Design review of a minibinder for bacterial NADH-quinone oxidoreductase subunit E

Target sequence: MLKNQTILPQASEMSTDPRLSKRLERMSENSAKLLHQFVSPAGIDEIDHWIAKYPPDEKQSAVLRALMVVQEENGYLTPETMDAVADYLDMPPIAVYEVSTFYNMYEHKPIGRHLINVCTNISCKLRGSSEVVNHLQKRLDVKLGETTSDGKYTLRSVECLGACVNAPMMQVDKDYHENLTPEKIDQVLEQYQ

Starting binder, 63 residues: MTREEILEKMDRAVNAFVYRKKISEEEFQSLFKELLKLAGGDEELRWMAKEHFDYGIEKIERQ

Backbone model:
């Protein structure tokens, strides 16, 4: 691969002047630090932690973790931040875009402070998830995919396997709320700021 | 096995199947059957396993 680290120009191919060598090293470090413009040092450490779990030729295995760190720190993903991840992991940007658009946990536009995911697979629908969606849309004055005017909630639907026994259910951020009734939904919505 | 180790195995399985092409679809299915068993009742892990599996299948079907 043209981007293999062992193929990159080496400092030893340059002048023996120590000042020039240090300048070239700083330039390389700055160009390799594009991700640092969007991610804190702690976030970089977390991404590096995941990269270290894989063999050197499998950096791409860390792409989902890197994207999550970026999203957690920035709220959502942009082409700029995804390009920075691609550069950091030595991946084609299109490969990063494909991952980020396929997986449902990634956001590509500003969302509310809290994300509501209602399970609407066939099993959940048979147990009343449509009524949950209707209640939420009316209570929050939004449609699926929309964010409340006060910026508090974004409402979405997803397929959710393995939780249908306790349907109807929804997820708010990482919290699961099961056996939903209109009264319980209202109580849940009051728990978040 | 820790939650972190299970997630690592999911990441590696997708890389091996989709990008490196080192394992067959049958092997990929077998790995995710075991990963779902390891996830047990952990809803986040089960959701991640489903997402990884679906991604791998989608990428191969489009090739």
């Amino acid at each position: 691969m043209l981007k293999n680290q062992t193929i990159l120009p080496q400092a030893s191919e340059m002048s023996t002047d120590p000042r020039l060598s240090k300048r070239l090293e700083r330039m390389s470090e700055n160009s390799a630090k594009l991700l640092h413009q969007f991610v804190s040092p702690a976030g970089i450490d977390e991404i590096d932690h995941w990269i270290a779990k894989y063999p050197p030729d499998e950096k791409q295995s860390a792409v989902l973790r890197a994207l999550m760190v970026v999203q957690e720190e920035n709220g959502y993903l942009t082409p700029e931040t995804m390009d920075a991840v691609a550069d950091y992991l030595d991946m084609p940007p299109i490969a990063v875009y494909e991952v980020s658009t396929f997986y449902n946990m990634y956001e590509h536009k500003p969302i509310g402070r809290h994300l509501i995911n209602v399970c609407t697979n066939i099993s959940c629908k048979l147990r009343g998830s449509s009524e949950v969606v209707n209640h939420l849309q009316k209570r929050l004055d939004v449609k699926l995919g929309e964010t409340t005017s006060d910026g508090k909630y974004t409402l979405r639907s997803v397929e959710c396997l393995g939780a249908c026994v306790n349907a109807p259910m929804m997820q708010v951020d990482k919290d699961y709320h099961e056996n939903l009734t209109p009264e319980k939904i209202d109580q849940v919505l009051e728990q978040y700021q | 096995m820790t939650r972190e180790e299970i997630l690592e195995k999911m990441d590696r399985a997708v890389n091996a199947f989709v990008y490196r092409k080192k394992i067959s679809e049958e092997e990929f299915q077998s790995l995710f059957k075991e990963l779902l068993k390891l996830a047990g009742g952990d809803e986040e892990l089960r959701w991640m396993a489903k997402e990884h599996f679906d991604y791998g299948i989608e990428k191969i079907e489009r090739q």

The binder's first helix lies against target Trp50, Lys53, Tyr54 and Ser61 and reaches the acidic loop residues Asp57 and Glu58. Its third helix covers the target's stretch from Glu98 to Met105 and extends to Leu161 and Tyr176. All structures are computed, and every verdict on binding comes from a predicted interface rating, with nothing measured.

Swaps always refer to the binder, and each variant is compared with the current lead, initially the starting design.

For p.Tyr55Phe, the predicted effect is neutral. Either ring on the third helix rests against target Val99, Phe102 and Tyr103, so the hydroxyl seems dispensable on this hydrophobic patch. The swap is not kept.

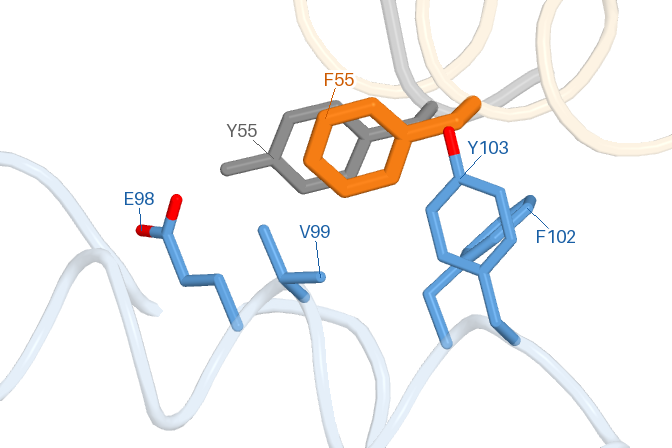
Swap p.Tyr55Phe beside target Val99, Phe102 and Tyr103, with the old side chain gray, the new one orange and target residues blue. The close-ups each come from a single predicted structure, whose polar contacts are dashed; a bond that most other predictions lack is treated as absent in the text.

The swap p.Arg20Gln also has a neutral predicted effect and is left out. Glutamine preserves the hydrogen bond to the backbone of target Asp57 but gives up arginine's salt bridge to that residue, suggesting the charge adds little.

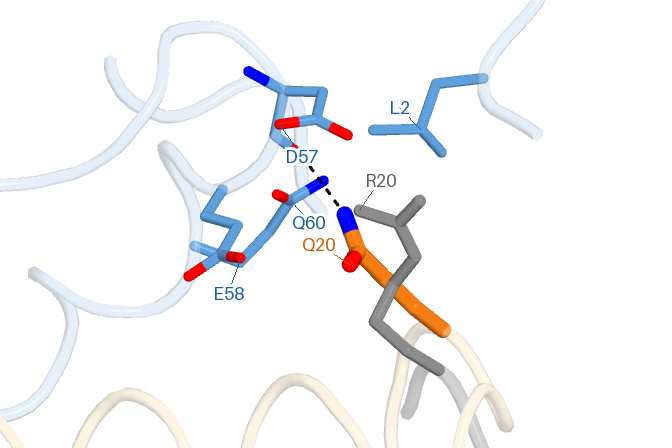
Swap p.Arg20Gln near target Asp57, Glu58 and Gln60.

Combining p.Arg12Tyr, p.Arg20His and p.Glu51Gln has a negative predicted effect. The model cannot place this variant reliably, so its contacts are unknown. The two arginines had formed salt bridges with target Glu58 and Asp57, and the glutamate had hydrogen-bonded to target Asn104. Losing both positive charges beside an acidic loop may hurt, but no swap is isolated.

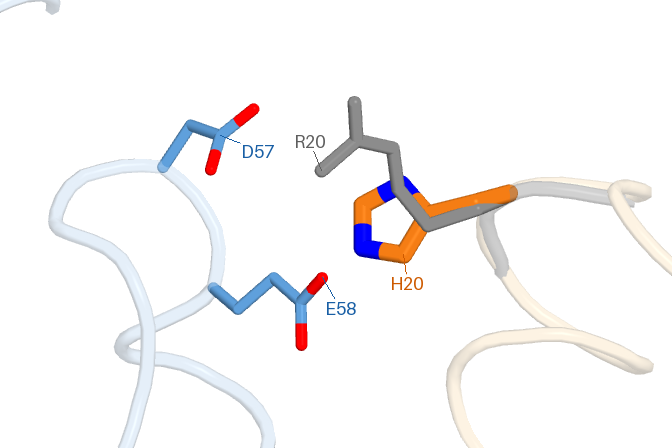
Swap p.Arg20His, overlaid on the earlier design's pose, near target Asp57 and Glu58.

With p.Glu51Gln, p.His52Lys and p.Tyr55Phe together, the predicted effect is strongly negative. Again no dependable binding arrangement emerges. In the current lead, binder His52 sits against target Leu64 and Tyr103, where a charged lysine could be hard to accommodate. The phenylalanine was harmless alone, but the other two swaps cannot be separated here.

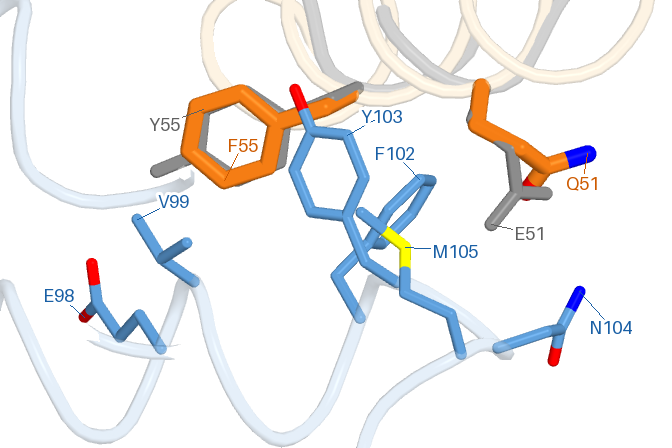
Swaps p.Tyr55Phe and p.Glu51Gln, overlaid on the earlier design's pose, near target Phe102, Tyr103 and Asn104.

On its own, p.Asn15Arg produces a strongly negative predicted effect. The first-helix asparagine hydrogen-bonds to target Ser61, whereas the arginine variant has no trustworthy placement. A long, charged side chain may not fit where the short amide does.

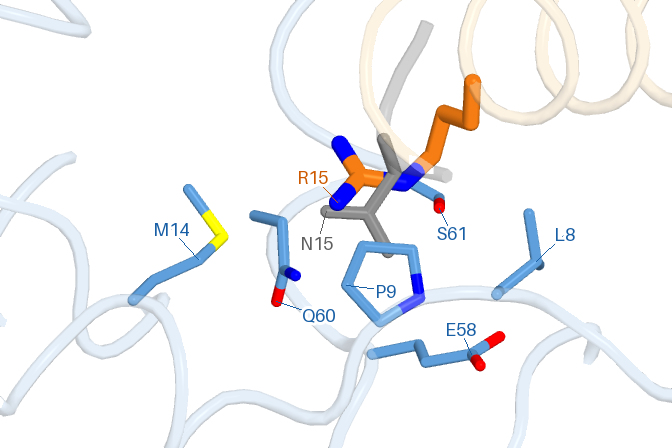
Swap p.Asn15Arg near target Glu58, Gln60 and Ser61.

The predicted effect of p.Glu44Ala is negative. This third-helix glutamate only grazes target Lys174 and Tyr176, and the alanine variant's position is uncertain. Lost attraction to the lysine is possible, but such faint contacts do not explain the result.

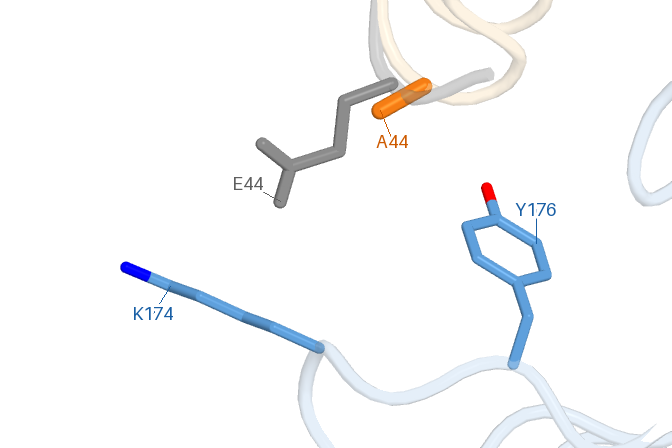
Swap p.Glu44Ala near target Lys174 and Tyr176.

A variant carrying p.Glu43Ser, p.Trp47Met and p.Tyr55Phe has a positive predicted effect and becomes the current lead. Serine keeps the glutamate's contact with target Tyr176. Tryptophan had only brushed target Asn104, while the flexible methionine settles against target Leu161, a reasonable hydrophobic pairing. Phenylalanine holds the tyrosine's contacts and adds target Glu98. Since that swap was neutral alone, the other two may matter more, though neither is isolated.

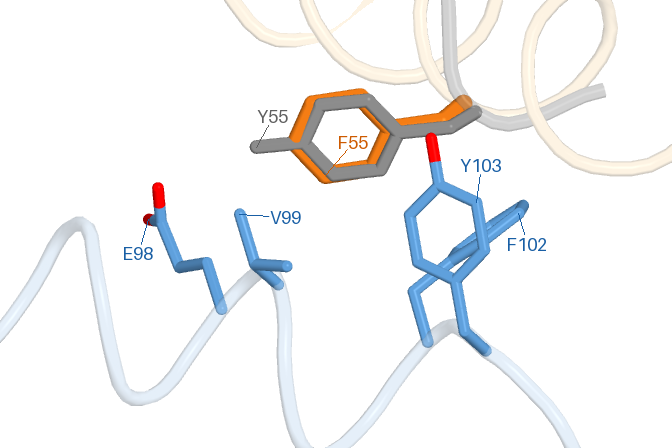
Swap p.Tyr55Phe with target Glu98, Val99, Phe102 and Tyr103.

Introducing p.Ser43His and p.Met47His leaves the predicted effect neutral, and neither is retained. Binder His43 stays against target Tyr176 and adds a hydrogen bond to target Glu178. Binder His47 loses methionine's contact with target Leu161 and just skims Asn104 and Cys160. Gain and loss may cancel.

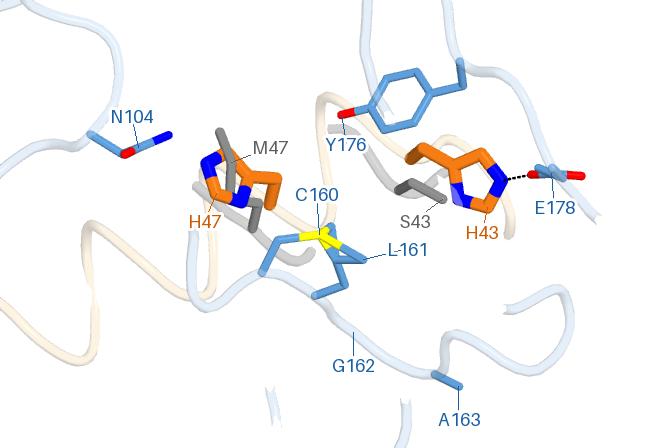
Swaps p.Ser43His and p.Met47His near target Leu161, Tyr176 and Glu178.

Made singly, p.Glu51Gln has a positive predicted effect and joins the current lead. Like glutamate, glutamine lies against target Tyr103 and Asn104 and hydrogen-bonds to the latter's backbone and side chain. A neutral amide may make these bonds at a lower cost of shedding water. Neighboring binder His52 also gains a hydrogen bond to target Tyr103 and contact with Leu64, although both appeared in the preceding neutral variant too. The result shifts suspicion in the earlier combinations toward the accompanying swaps, notably p.His52Lys.

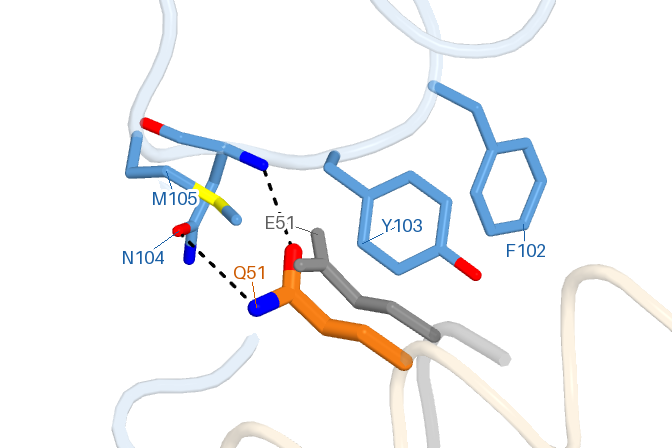
Swap p.Glu51Gln beside target Tyr103 and Asn104.

Pairing p.Arg20Lys with p.Gln51His gives a negative predicted effect. Lysine bonds to the backbone of target Asp57 but lacks the salt bridges that arginine now makes with target Asp57 and Glu58. Histidine retains the side-chain bond to target Asn104 and loses the backbone one, and binder Asn15 releases target Ser61. Given the earlier tolerance at binder position 20, the rigid histidine is the likelier cause.

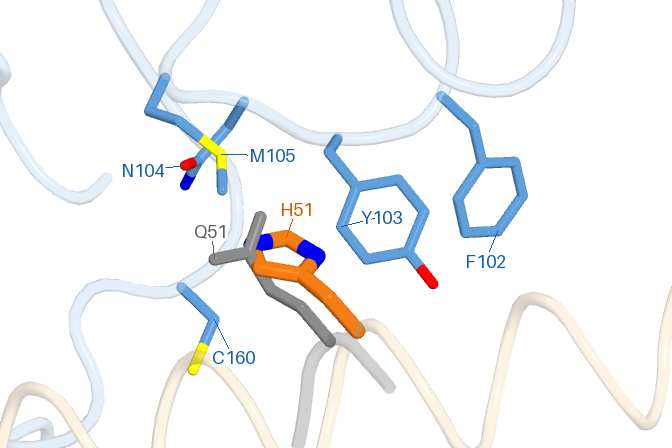
Swap p.Gln51His beside target Tyr103 and Asn104.

For p.Asp11Glu with p.Met48His, the predicted effect is strongly negative. The longer acid keeps the salt bridge to target Arg65 but abandons aspartate's hydrogen bond and contact with target Tyr54, moving to Trp50 and Leu64. Histidine hardly reaches target Met105, whereas methionine lay against both it and Tyr103. The binder sits differently, and its salt bridges from Arg12 and Arg20 to target Glu58 and Asp57 break. Either swap could be responsible.

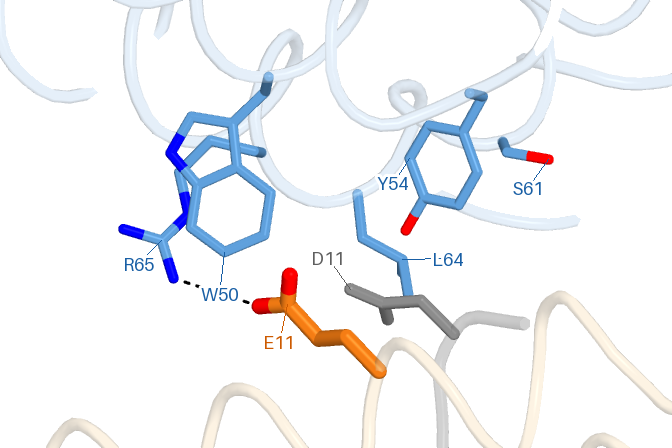
Swap p.Asp11Glu among target Trp50, Tyr54, Leu64 and Arg65.

The swaps p.Arg12Glu and p.Ser43Asp together have a strongly negative predicted effect. Arginine had lain along target Tyr54 and Pro55 and paired with target Glu58, while glutamate finds no lasting partner. Aspartate keeps serine's contact with target Tyr176 and adds a backbone hydrogen bond, but brings its charge close to target Glu178. Binder Asp11 also loses target Tyr54. Charge repulsion is plausible at both sites.

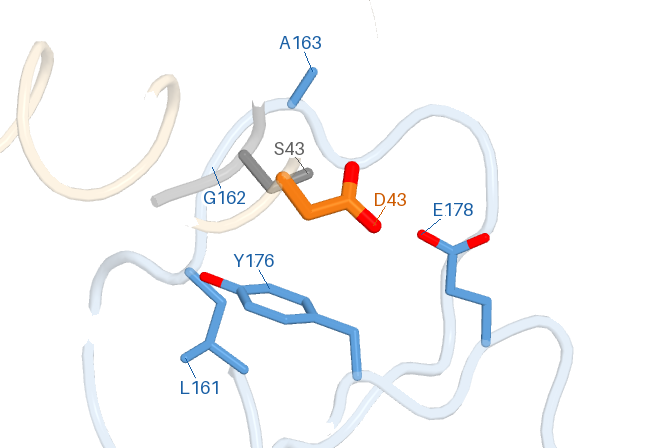
Swap p.Ser43Asp near target Tyr176 and Glu178.

With p.Glu8Ile and p.Glu58Tyr, the predicted effect is positive, and both pass into the current lead. On the first helix, isoleucine keeps glutamate's contacts with target Lys53 and Tyr54 and adds Trp50. On the third, tyrosine replaces an acid against target Phe102. Both probably suit these aromatic surfaces better than charged groups do, though their shares are unknown. The gain comes despite binder Asn15 losing its bond to target Ser61 and binder His52 leaving target Leu64.

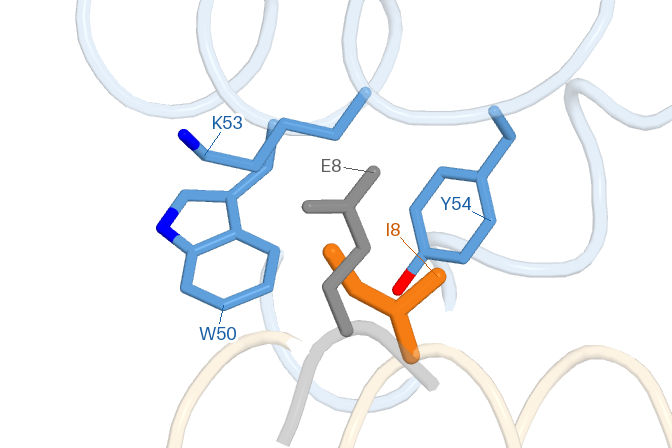
Swap p.Glu8Ile against target Trp50, Lys53 and Tyr54.

The predicted effect of p.Ser43Val is neutral, so serine stays. Both side chains touch target Tyr176. Binder Met47 gains contact with that ring, while binder Gln51 loses its close fit against target Asn104. Extra hydrophobicity here appears to bring no net benefit.

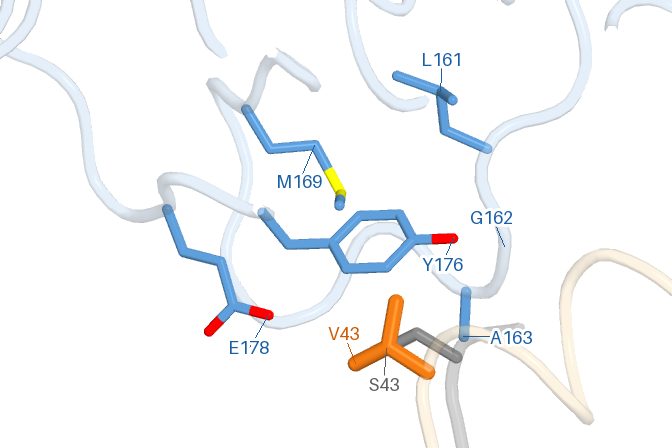
Swap p.Ser43Val near target Leu161, Tyr176 and Glu178.

Taken together, p.Ser30Ala, p.Tyr58Trp and p.Arg62Asn are neutral in predicted effect and are not adopted. Binder positions 30 and 62 make no persistent contact before or after. Tryptophan keeps tyrosine's contact with target Phe102 and extends to Glu98, suggesting that a larger ring fits without helping.

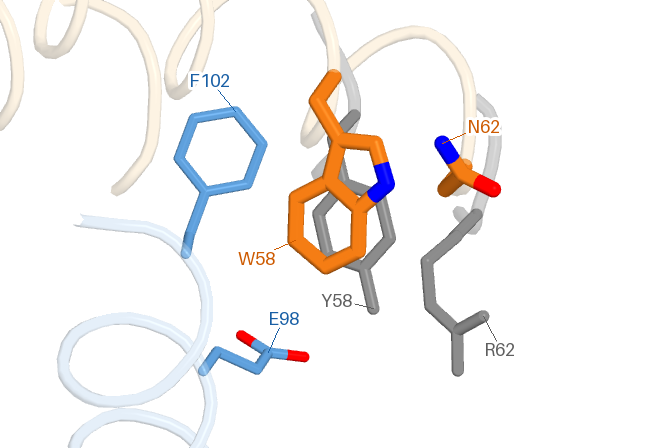
Swaps p.Tyr58Trp and p.Arg62Asn, shown with target Glu98 and Phe102.

A strongly negative predicted effect follows p.Glu4Val with p.His52Phe. The model offers no reliable docking arrangement. Valine cannot reproduce the salt bridge to target Lys53 made by the glutamate, which also lay against Trp50, and phenylalanine cannot make histidine's hydrogen bond to target Tyr103. Either loss could matter.

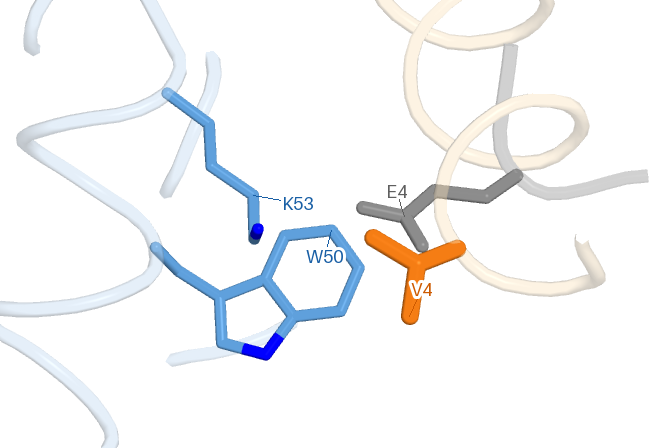
Swap p.Glu4Val near target Trp50 and Lys53.

For p.Arg20Ser, the predicted effect is neutral, and the current lead stands. Serine drops arginine's hydrogen bond to the backbone of target Asp57 and makes no stable contact, while binder Asn15 gains a bond to target Gln60. As with glutamine, this suggests position 20 contributes little.

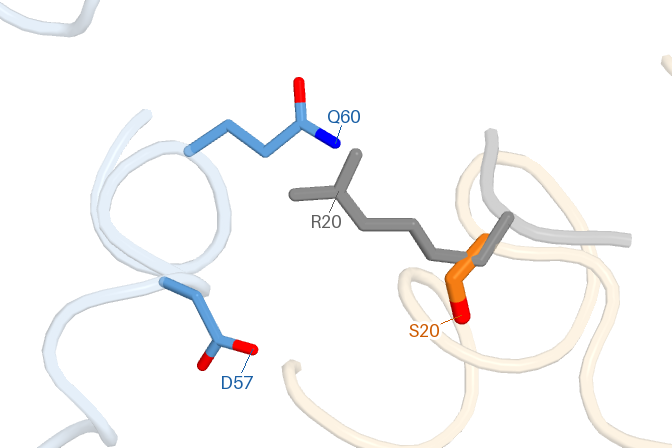
Swap p.Arg20Ser near target Asp57 and Gln60.

The best design carries p.Glu8Ile, p.Glu43Ser, p.Trp47Met, p.Glu51Gln, p.Tyr55Phe and p.Glu58Tyr. Its predicted binding is far better than that of the starting design, and its interface is modelled with confidence.

Final sequence: MTREEILIKMDRAVNAFVYRKKISEEEFQSLFKELLKLAGGDSELRMMAKQHFDFGIYKIERQ

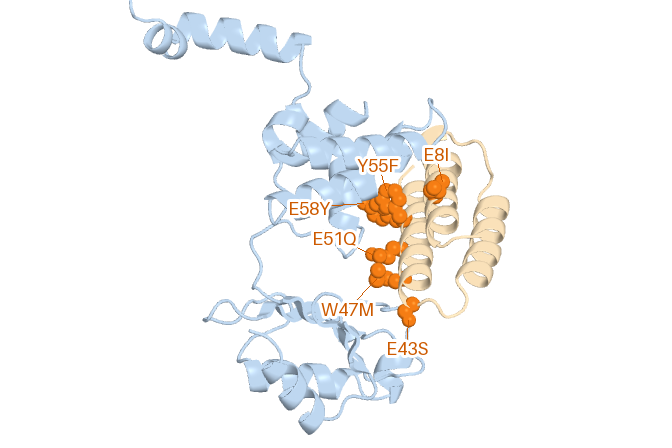
The final complex, with the target pale blue, the binder pale orange and side chains that differ from the start as orange spheres.

The predictions favor a binder that covers two aromatic patches on this target. At target Trp50, Lys53 and Tyr54, they favor hydrophobic Ile8 on the binder, flanked by Glu4 for the salt bridge to Lys53, short Asp11 for the bond to Tyr54, and Arg12 reaching target Glu58. Along target Val99 to Met105, they favor binder Met48, a neutral amide at 51, hydrogen-bonding His52 and aromatic rings at 55 and 58. Binder positions 20 and 43 tolerate several uncharged side chains, and methionine at 47 belongs to an improved combination.

The predictions argue against arginine at binder position 15 and alanine at 44, each tested alone. From combined swaps, and so less certainly, they also discourage acids facing target Glu58 or Glu178, lengthening binder Asp11, histidine at 48 or 51, and replacing binder Glu4 or His52.